Fitting a minibinder to an acidic loop and a partly greasy sheet

How can one small protein satisfy both charged and oily surfaces when they lie side by side? That is the problem posed by this cupin type-2 domain-containing protein from Candidatus Rokubacteria bacterium, where a loop rich in acidic side chains runs next to strands that mix nonpolar and polar ones. Every structure and every effect on binding described here is computed, not measured.

The target sequence: MEERAMDELKVVRLDETEIVKFGPDAVYQLILGDDEGTTPIRTGIQTSQPGYVAPVHSHPYMEVLHILDGVAEAWLDGQEDRKVTLRKSDTIAIPPELPHSFRVVGDEVLRLLGTHASPKRIVNYKDGVKSDARGYRVLEP

The 64-residue starting binder: SSEEERYEEALEEFKEALKILGYDYDDDDDDDDDYISLEKDDDGKEILAFHLKDDNRKLIYRFQ

In silico complex, binder last:
């Protein structure tokens, strides 16, 4: 028997999350989503130190980035001369299949809210590094 | 690497992550405010947990 899901608010507190390390300079905290893909979208917060540069990557779905704190520069791979600067409250949408990257600008910590239009985390890295079963980049030991 | 090396590496990675997030963890302070423990998740897999001061909340870190 398949029970109908209860209509309840779901609350996620940022200090009750799993921490995923994105290298020496960045941390990711998933706030909406699960490993089973039961949510239509996934959201999470990435906290990145000055000097961080994201690996060039793409998704088979749209990704939306909203800046909570700090300043970022973002660009499509091969179009670095057309980079955009994003500040607090700015939002960028990256269409499916477009390899892109971003970096932290200045001396302040960058915090951004990322939304993936997908129940599953799927990341295609330009450098060919593999993701684990949960869609997170496998870090060097 | 040995299981002890794996744990020690995971602990260092977790401490670095906590520092990036702005949590002030110092295992040299003998206090009962915050601490890291080795625990198991619902599937029996080992995780590290950082316990926040004076409440039931914790941040977790899954390591290989």
């Amino acid at each position: 028997m398949e029970e109908r899901a209860m209509d309840e608010l779901k609350v996620v507190r940022l200090d009750e999350t799993e921490i995923v390390k994105f290298g020496p300079d960045a941390v990711y905290q998933l706030i909406l989503g699960d490993d089973e893909g039961t949510t239509p979208i996934r959201t999470g917060i990435q906290t990145s130190q000055p000097g961080y540069v994201a690996p060039v990557h793409s998704h088979p779905y749209m990704e939306v980035l909203h800046i909570l704190d700090g300043v970022a520069e973002a660009w499509l791979d091969g179009q670095e001369d057309r980079k955009v600067t994003l500040r607090k409250s700015d939002t960028i949408a990256i269409p499916p299949e477009l390899p892109h990257s971003f970096r932290v600008v200045g001396d302040e910590v960058l915090r951004l809210l990322g939304t993936h239009a997908s129940p599953k985390r799927i990341v295609n890295y330009k450098d060919g590094v593999k993701s684990d079963a949960r869609g997170y980049r496998v870090l060097e030991p | 690497s040995s299981e002890e090396e794996r744990y020690e590496e995971a602990l260092e990675e977790f401490k670095e992550a906590l520092k990036i997030l702005g949590y002030d963890y110092d295992d040299d302070d003998d206090d009962d405010d915050d601490y890291i423990s080795l625990e198991k998740d619902d599937d029996g897999k080992e995780i590290l947990a950082f316990h926040l001061k004076d409440d039931n909340r914790k941040l977790i870190y899954r390591f290989q």

The binder's first helix lays I20 against target D25, A26, V27, T47 and Q49, and L21 against target I19, V27, Q29 and T47. Its E16 forms a salt bridge with target K21. On the binder's third strand, L59 touches target D15, T17 and I19, while I60 pairs backbone to backbone with target T17 and I19. Binder R57 and R62 flank this stretch, bridging to target D15 and E18 respectively.

Each round makes substitutions in the working design, the best binder so far, and is judged against it. A variant is carried forward only if it is predicted to be better.

Is predicted binding diminished in the Y61->R + R62->F variant? Yes, greatly, and the binder has no reliable placement. Binder Y61 only grazes target I19 and K21, but an arginine there could repel the lysine. Phenylalanine at 62, meanwhile, cannot form a salt bridge with target E18. Either could be responsible.

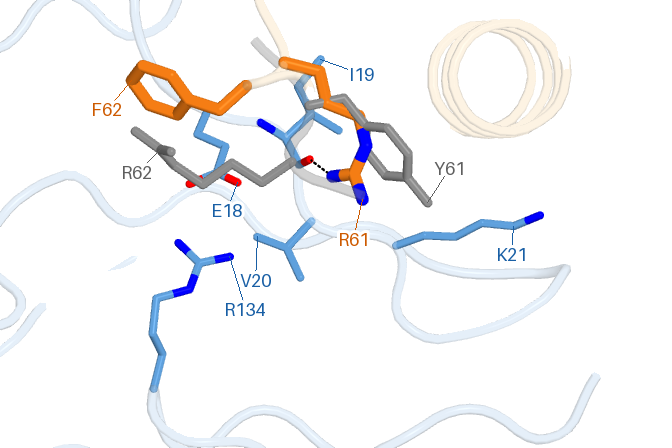
Y61->R and R62->F near target E18, I19 and K21, with old side chains gray, new ones orange and target residues blue. Throughout, dashed lines are the polar contacts of just the one model drawn; only those that persist from model to model count as bonds in the text.

Would ordering L59->Y + R62->N give me a better binder? No, a worse one by prediction. The tyrosine still touches target D15 and I19 but loses T17, and binder L52 loses its contact with target D15. Asparagine offers target E18 a hydrogen bond in place of the salt bridge, giving up the attraction between opposite charges.

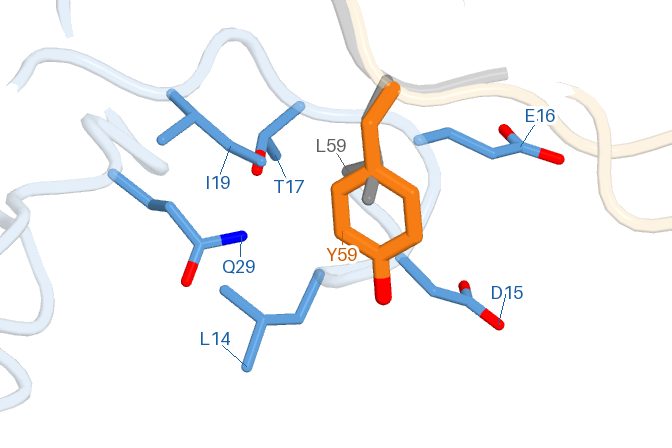
L59->Y beside target D15, T17 and I19.

Is R57->H + L59->F + R62->W likely to make the binder stickier? No, likely far less sticky. Histidine hydrogen bonds to target D15 and tryptophan rests against target E18, but both salt bridges are gone. Phenylalanine gains a backbone hydrogen bond to target D15 while losing T17. Binder I20 also trades target T47 and Q49 for P24, suggesting that the helix shifts.

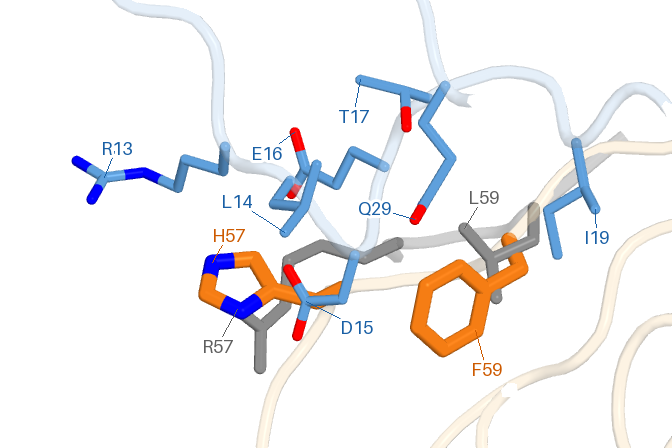
R57->H and L59->F near target D15, E16, T17 and I19.

Does L18->W do anything to binding at all? Yes, it is predicted to weaken it sharply, leaving the complex uncertain. Binder L18 only brushes target I19, so lost contact hardly explains this. The bulky ring may instead disturb how the helix sits against the rest of the binder.

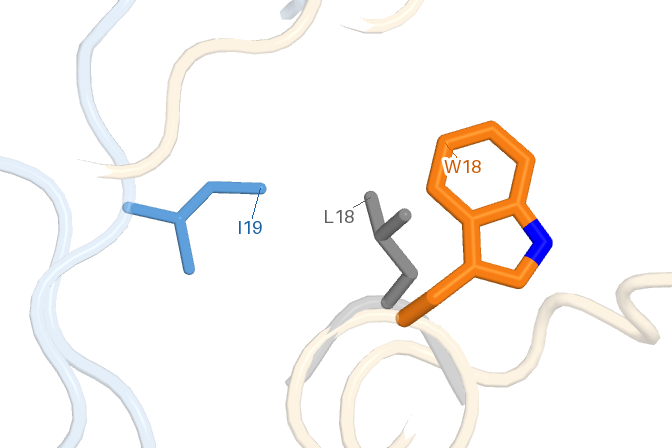
L18->W next to target I19.

Does predicted binding suffer with I20->Y + Y61->V? Yes, badly, and no trustworthy arrangement emerges. Binder I20 nestles among target residues that include A26, V27 and T47, where a long aromatic side chain may not fit. Valine also removes the ring near target I19 and K21, so the blame cannot be assigned.

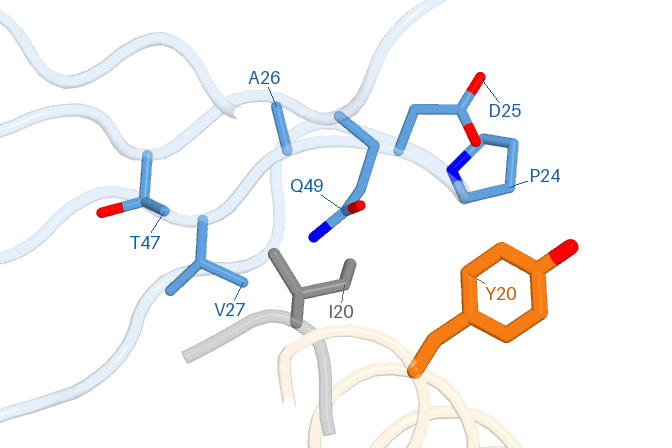
I20->Y, overlaid on the earlier pose, among target D25, A26, V27, T47 and Q49.

Would I get a better binder by ordering I60->L + R62->I? No, the prediction is a worse one. Leucine keeps the backbone hydrogen bonds to target T17 and I19 but stops touching E18. Isoleucine at 62 does touch target E18, though with no charge to offer it. The strand pairing evidently survives a side-chain swap, but does not secure a good result by itself.

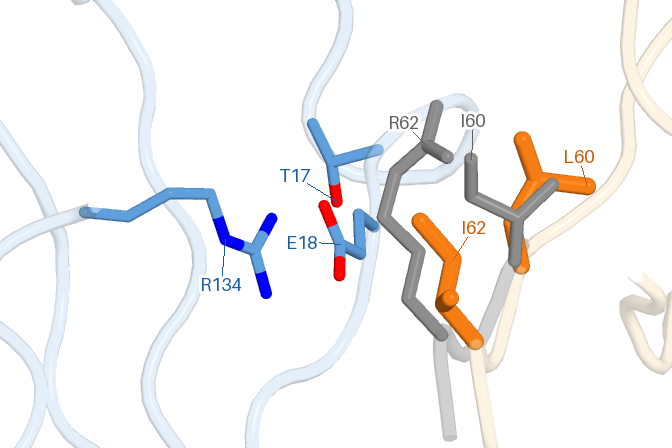
I60->L and R62->I beside target T17, E18 and R134.

Is F14->T + L59->H + I60->H likely to add stickiness? No, the binder is likely less sticky. H59 makes hydrogen bonds to target Q29 and the backbone of D15, and binder R62 gains a salt bridge to target D35. However, H59 loses contact with target T17, H60 loses its backbone bond to that residue, and T14 no longer grazes target I19. Binder I20 also leaves target T47 and Q49, and binder L52 leaves target D15. The new polar bonds apparently do not repay the lost fit.

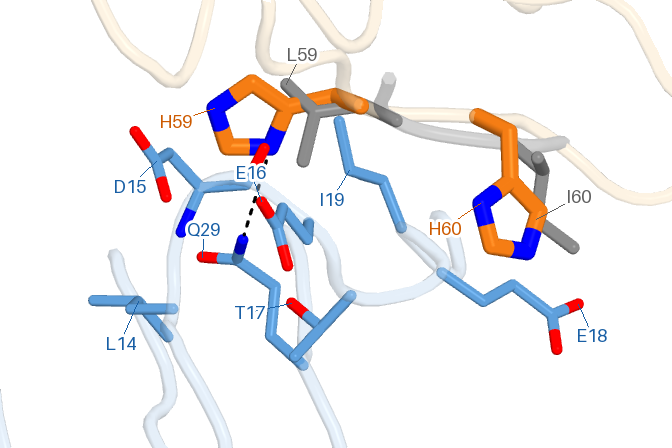
L59->H and I60->H near target D15, T17, I19 and Q29.

Does L21->F + L59->N have any effect on binding? Yes, a large predicted weakening, with the binder's position left in doubt. Both original leucines touch target I19, one from the helix and one from the strand. Phenylalanine may crowd the space by target V27 and T47, while asparagine puts a polar amide beside a greasy side chain.

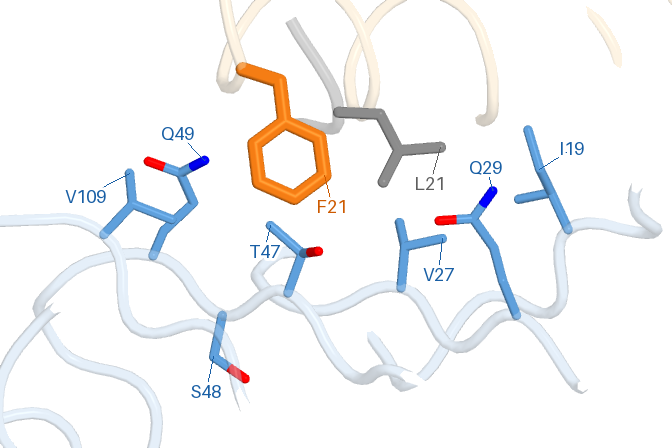
L21->F, overlaid on the earlier pose, near target I19, V27, Q29 and T47.

Is predicted binding diminished with L18->F? Yes, heavily, and again there is no dependable complex. Like tryptophan, this smaller ring fares badly in place of a leucine that scarcely reaches target I19. The contacts do not say why, but the position seems to have little tolerance for aromatic bulk.

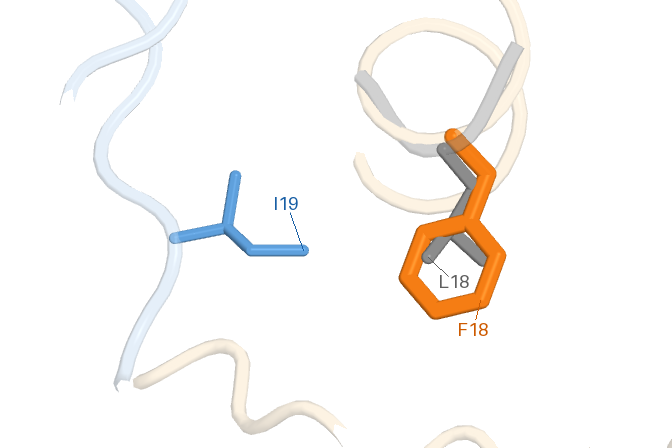
L18->F beside target I19.

Would ordering S1->D + E13->R get me a better binder? No, it is expected to be much worse. Position 1 makes no lasting target contact before or after. Binder E13 lies just within reach of target K21, and arginine loses even that touch. Placing a positive charge near the lysine is a plausible cause, though it is not tested alone.

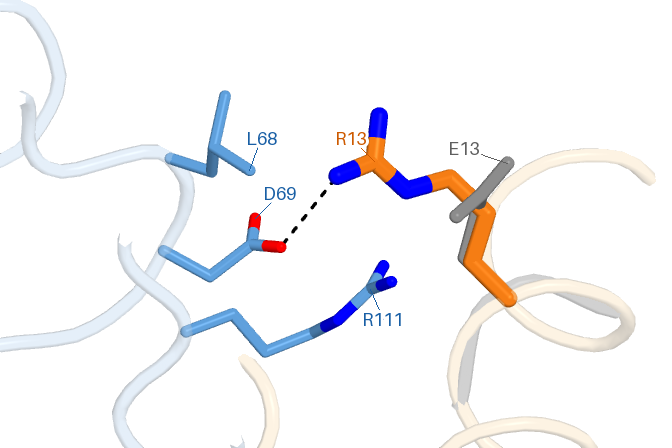
E13->R, with the old binder overlaid on the new pose, shown with target L68, D69 and R111.

Is L59->N alone likely to make the binder stickier? No, likely far less sticky, with no convincing placement. This shows that asparagine is damaging even without the accompanying L21->F. A short, polar side chain is probably a poor substitute for leucine's nonpolar contact with target T17 and I19.

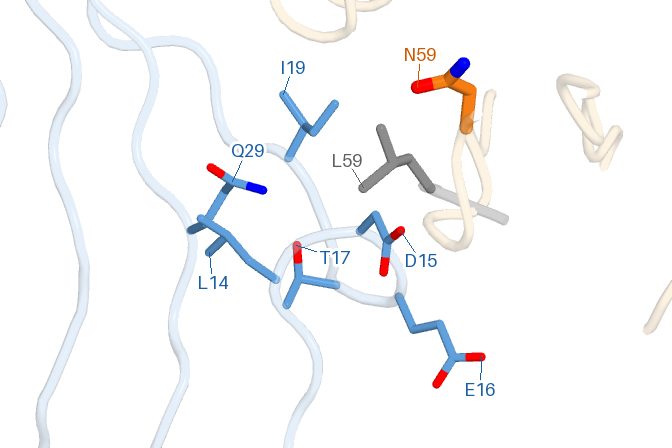
L59->N, overlaid on the earlier pose, beside target D15, T17 and I19.

Does L59->M do anything to binding? Yes, it is predicted to strengthen it, and this becomes the working design. Methionine touches the same target D15, T17 and I19 as leucine, so the contacts alone do not explain the gain. Its flexible, unbranched, nonpolar chain may settle more comfortably against them.

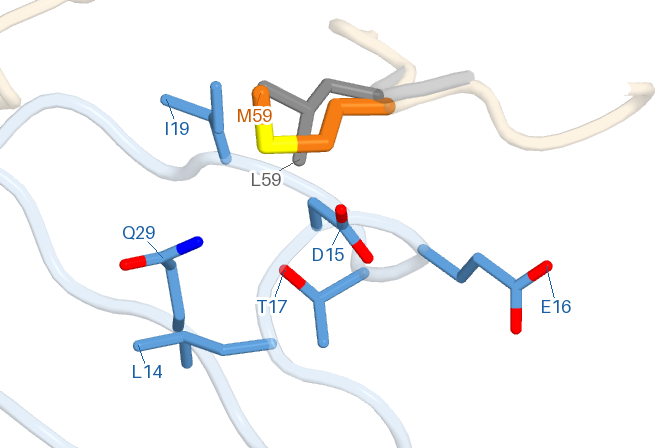
L59->M beside target D15, T17 and I19.

Is predicted binding reduced in the L18->W + R57->N variant? Yes, drastically, and the binder cannot be placed with confidence. Binder R57 bridges to target D15 and touches target E16, though it also lies near the like-charged target R13. Asparagine removes its charge and reach. Since L18->W was already damaging alone, this says little about position 57.

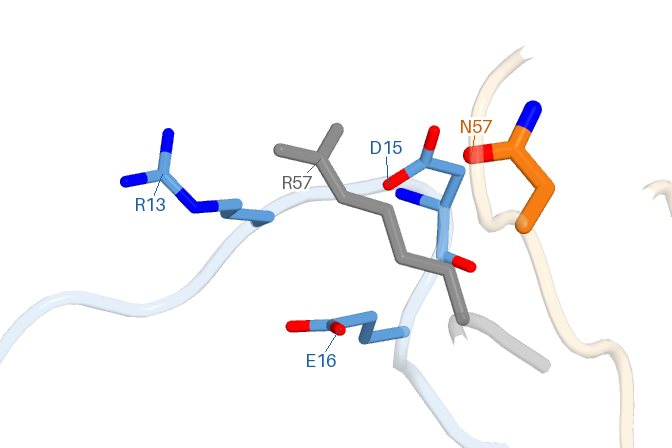
R57->N, overlaid on the earlier pose, near target R13, D15 and E16.

Would ordering E13->Q give me a better binder than I have now? No, a far worse one is predicted, with no settled binding mode. In the working design, binder E13 now lies against target K21 and forms a salt bridge with it. Glutamine keeps nearly the same shape without the charge, which points to the charge as what matters.

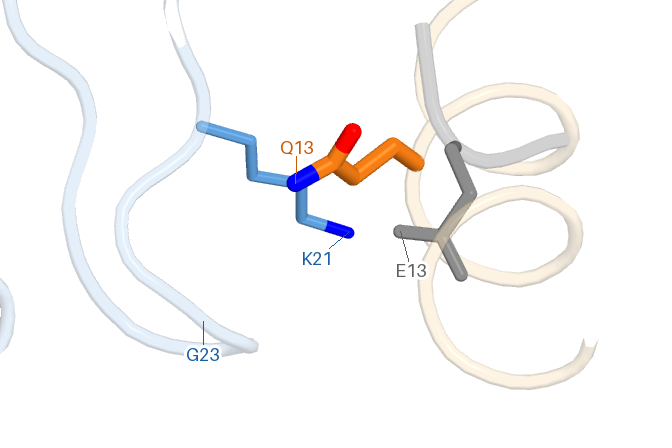
E13->Q, overlaid on the earlier pose, near target K21 and G23.

Is F14->L + I60->T likely to make the binder stickier? Yes, likely stickier, and both are carried forward. L14 grazes target I19 just as phenylalanine did. Threonine, which suits strands well, keeps the backbone bonds to target T17 and I19 while giving up contact with E18. Binder Y61 now rests properly against target I19. That closer fit may help, but neither substitution can be credited separately.

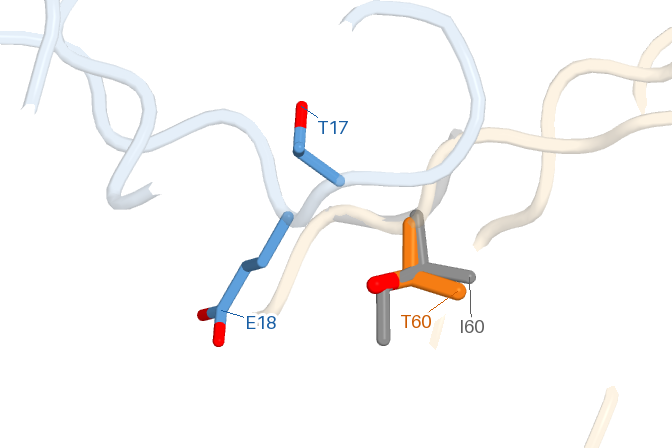
I60->T beside target T17 and E18.

Does E16->L + L18->F + L21->E affect binding at all? Yes, it is predicted to weaken it severely, and the docking becomes unreliable. There are several plausible causes. Leucine removes binder E16's salt bridge to target K21, glutamate pushes a charge toward target I19 and V27, and L18->F has already fared badly alone.

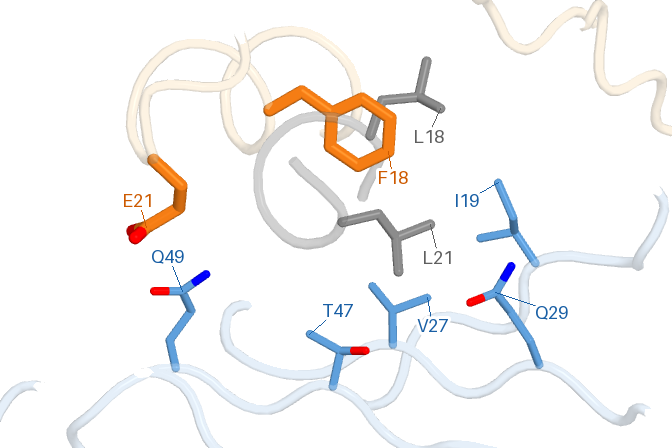
L18->F and L21->E, overlaid on the earlier pose, near target I19, V27 and T47.

Is predicted binding diminished by E13->S + I20->V + Y23->G? Yes, greatly, with no clear position for the binder. Valine trims the side chain facing target V27 and T47, and glycine removes a tyrosine that skims target D15. Serine cannot keep the salt bridge to target K21, which, given the glutamine result, may be explanation enough.

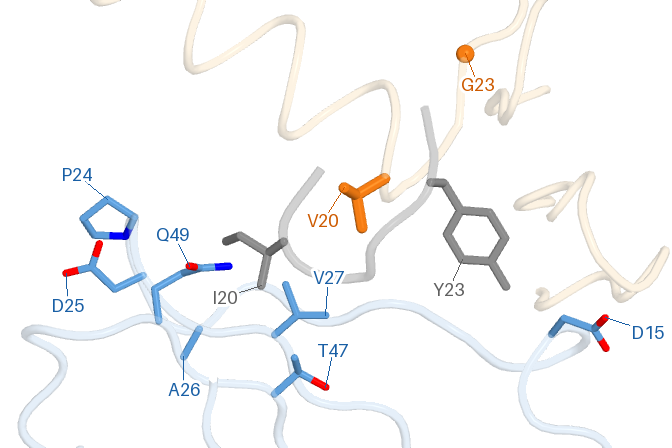
I20->V and Y23->G, overlaid on the earlier pose, near target D15, V27 and T47.

Would ordering E9->K + I20->V + D55->I give me a better binder? Yes, a better one by prediction, and all three join the working design. Valine keeps isoleucine's neighbors, and a backbone hydrogen bond to target Q49, present at the start, returns. I55 removes a negative charge near target D15, probably easing repulsion, while K9 just reaches target P141. Binder E16 gains contact with target P24, and binder A17 and Y61 with target K21. The credit cannot be divided, but valine is clearly acceptable in this company.

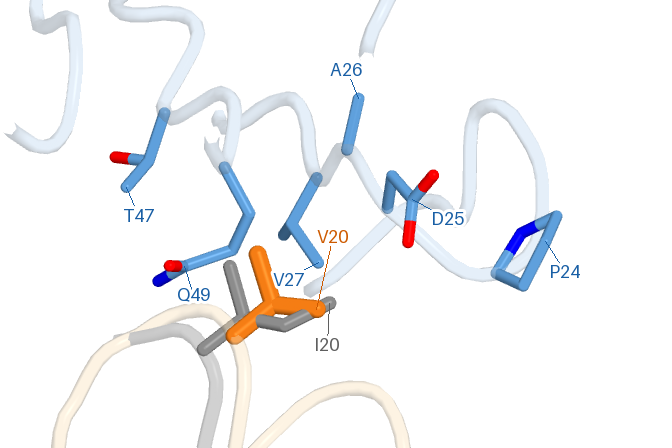
I20->V among target D25, A26, V27, T47 and Q49.

Is M59->Q likely to make the binder stickier? No, likely far less sticky, and the modelled complex is no longer dependable. Binder M59 lies against target D15, E16, T17 and I19. Glutamine is about as long but ends in a polar amide, so, as with asparagine, the loss of nonpolar character is the probable problem.

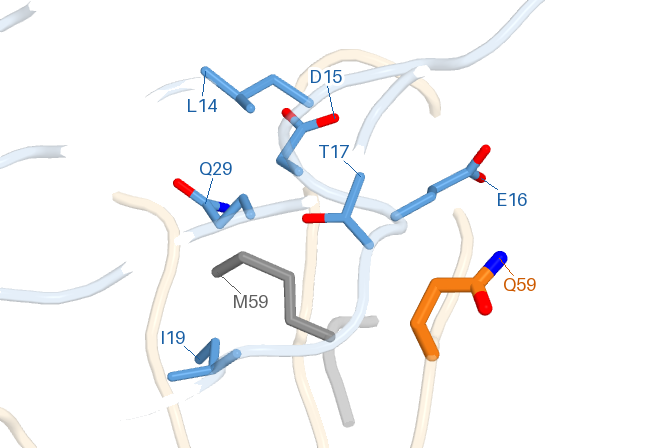
M59->Q, overlaid on the earlier pose, beside target D15, E16, T17 and I19.

The best design overall carries E9->K + F14->L + I20->V + D55->I + L59->M + I60->T. It is predicted to bind far better than the start, with a confidently modelled interface.

The final sequence: SSEEERYEKALEELKEALKVLGYDYDDDDDDDDDYISLEKDDDGKEILAFHLKDINRKMTYRFQ

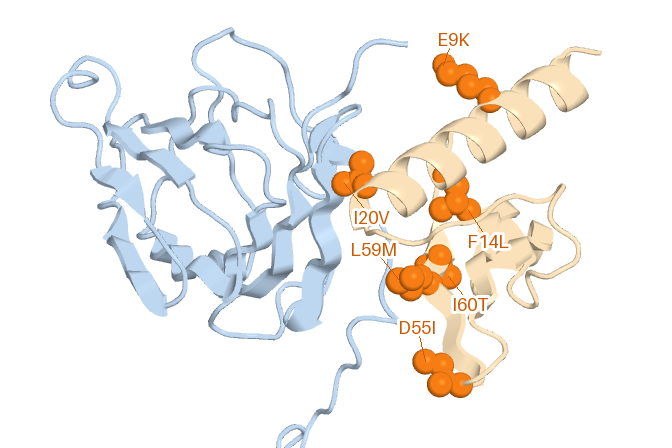
The final complex, with the target pale blue, the binder pale orange and side chains that differ from the start as orange spheres.

What does this target want? The predictions favor a nonpolar, nonaromatic center: binder V20 and L21 against the target strands around V27 and T47, and M59 against target T17 and I19. Methionine does better than leucine at 59, while asparagine and glutamine do much worse. Binder position 60 supplies backbone pairing with target T17 and I19, which threonine preserves, and binder Y61 beside it covers target I19 and K21.

Around that center, the predictions favor complementary charges: binder E13 and E16 near target K21, binder R57 for target D15, and binder R62 for target E18. The case is clearest for E13, since the others change only alongside further substitutions. They argue against aromatic rings at binder position 18, polar amides at 59 and losing the acid at 13. With less certainty, they also discourage rings at binder positions 20, 21 and 59, and an acid at 55 facing target D15.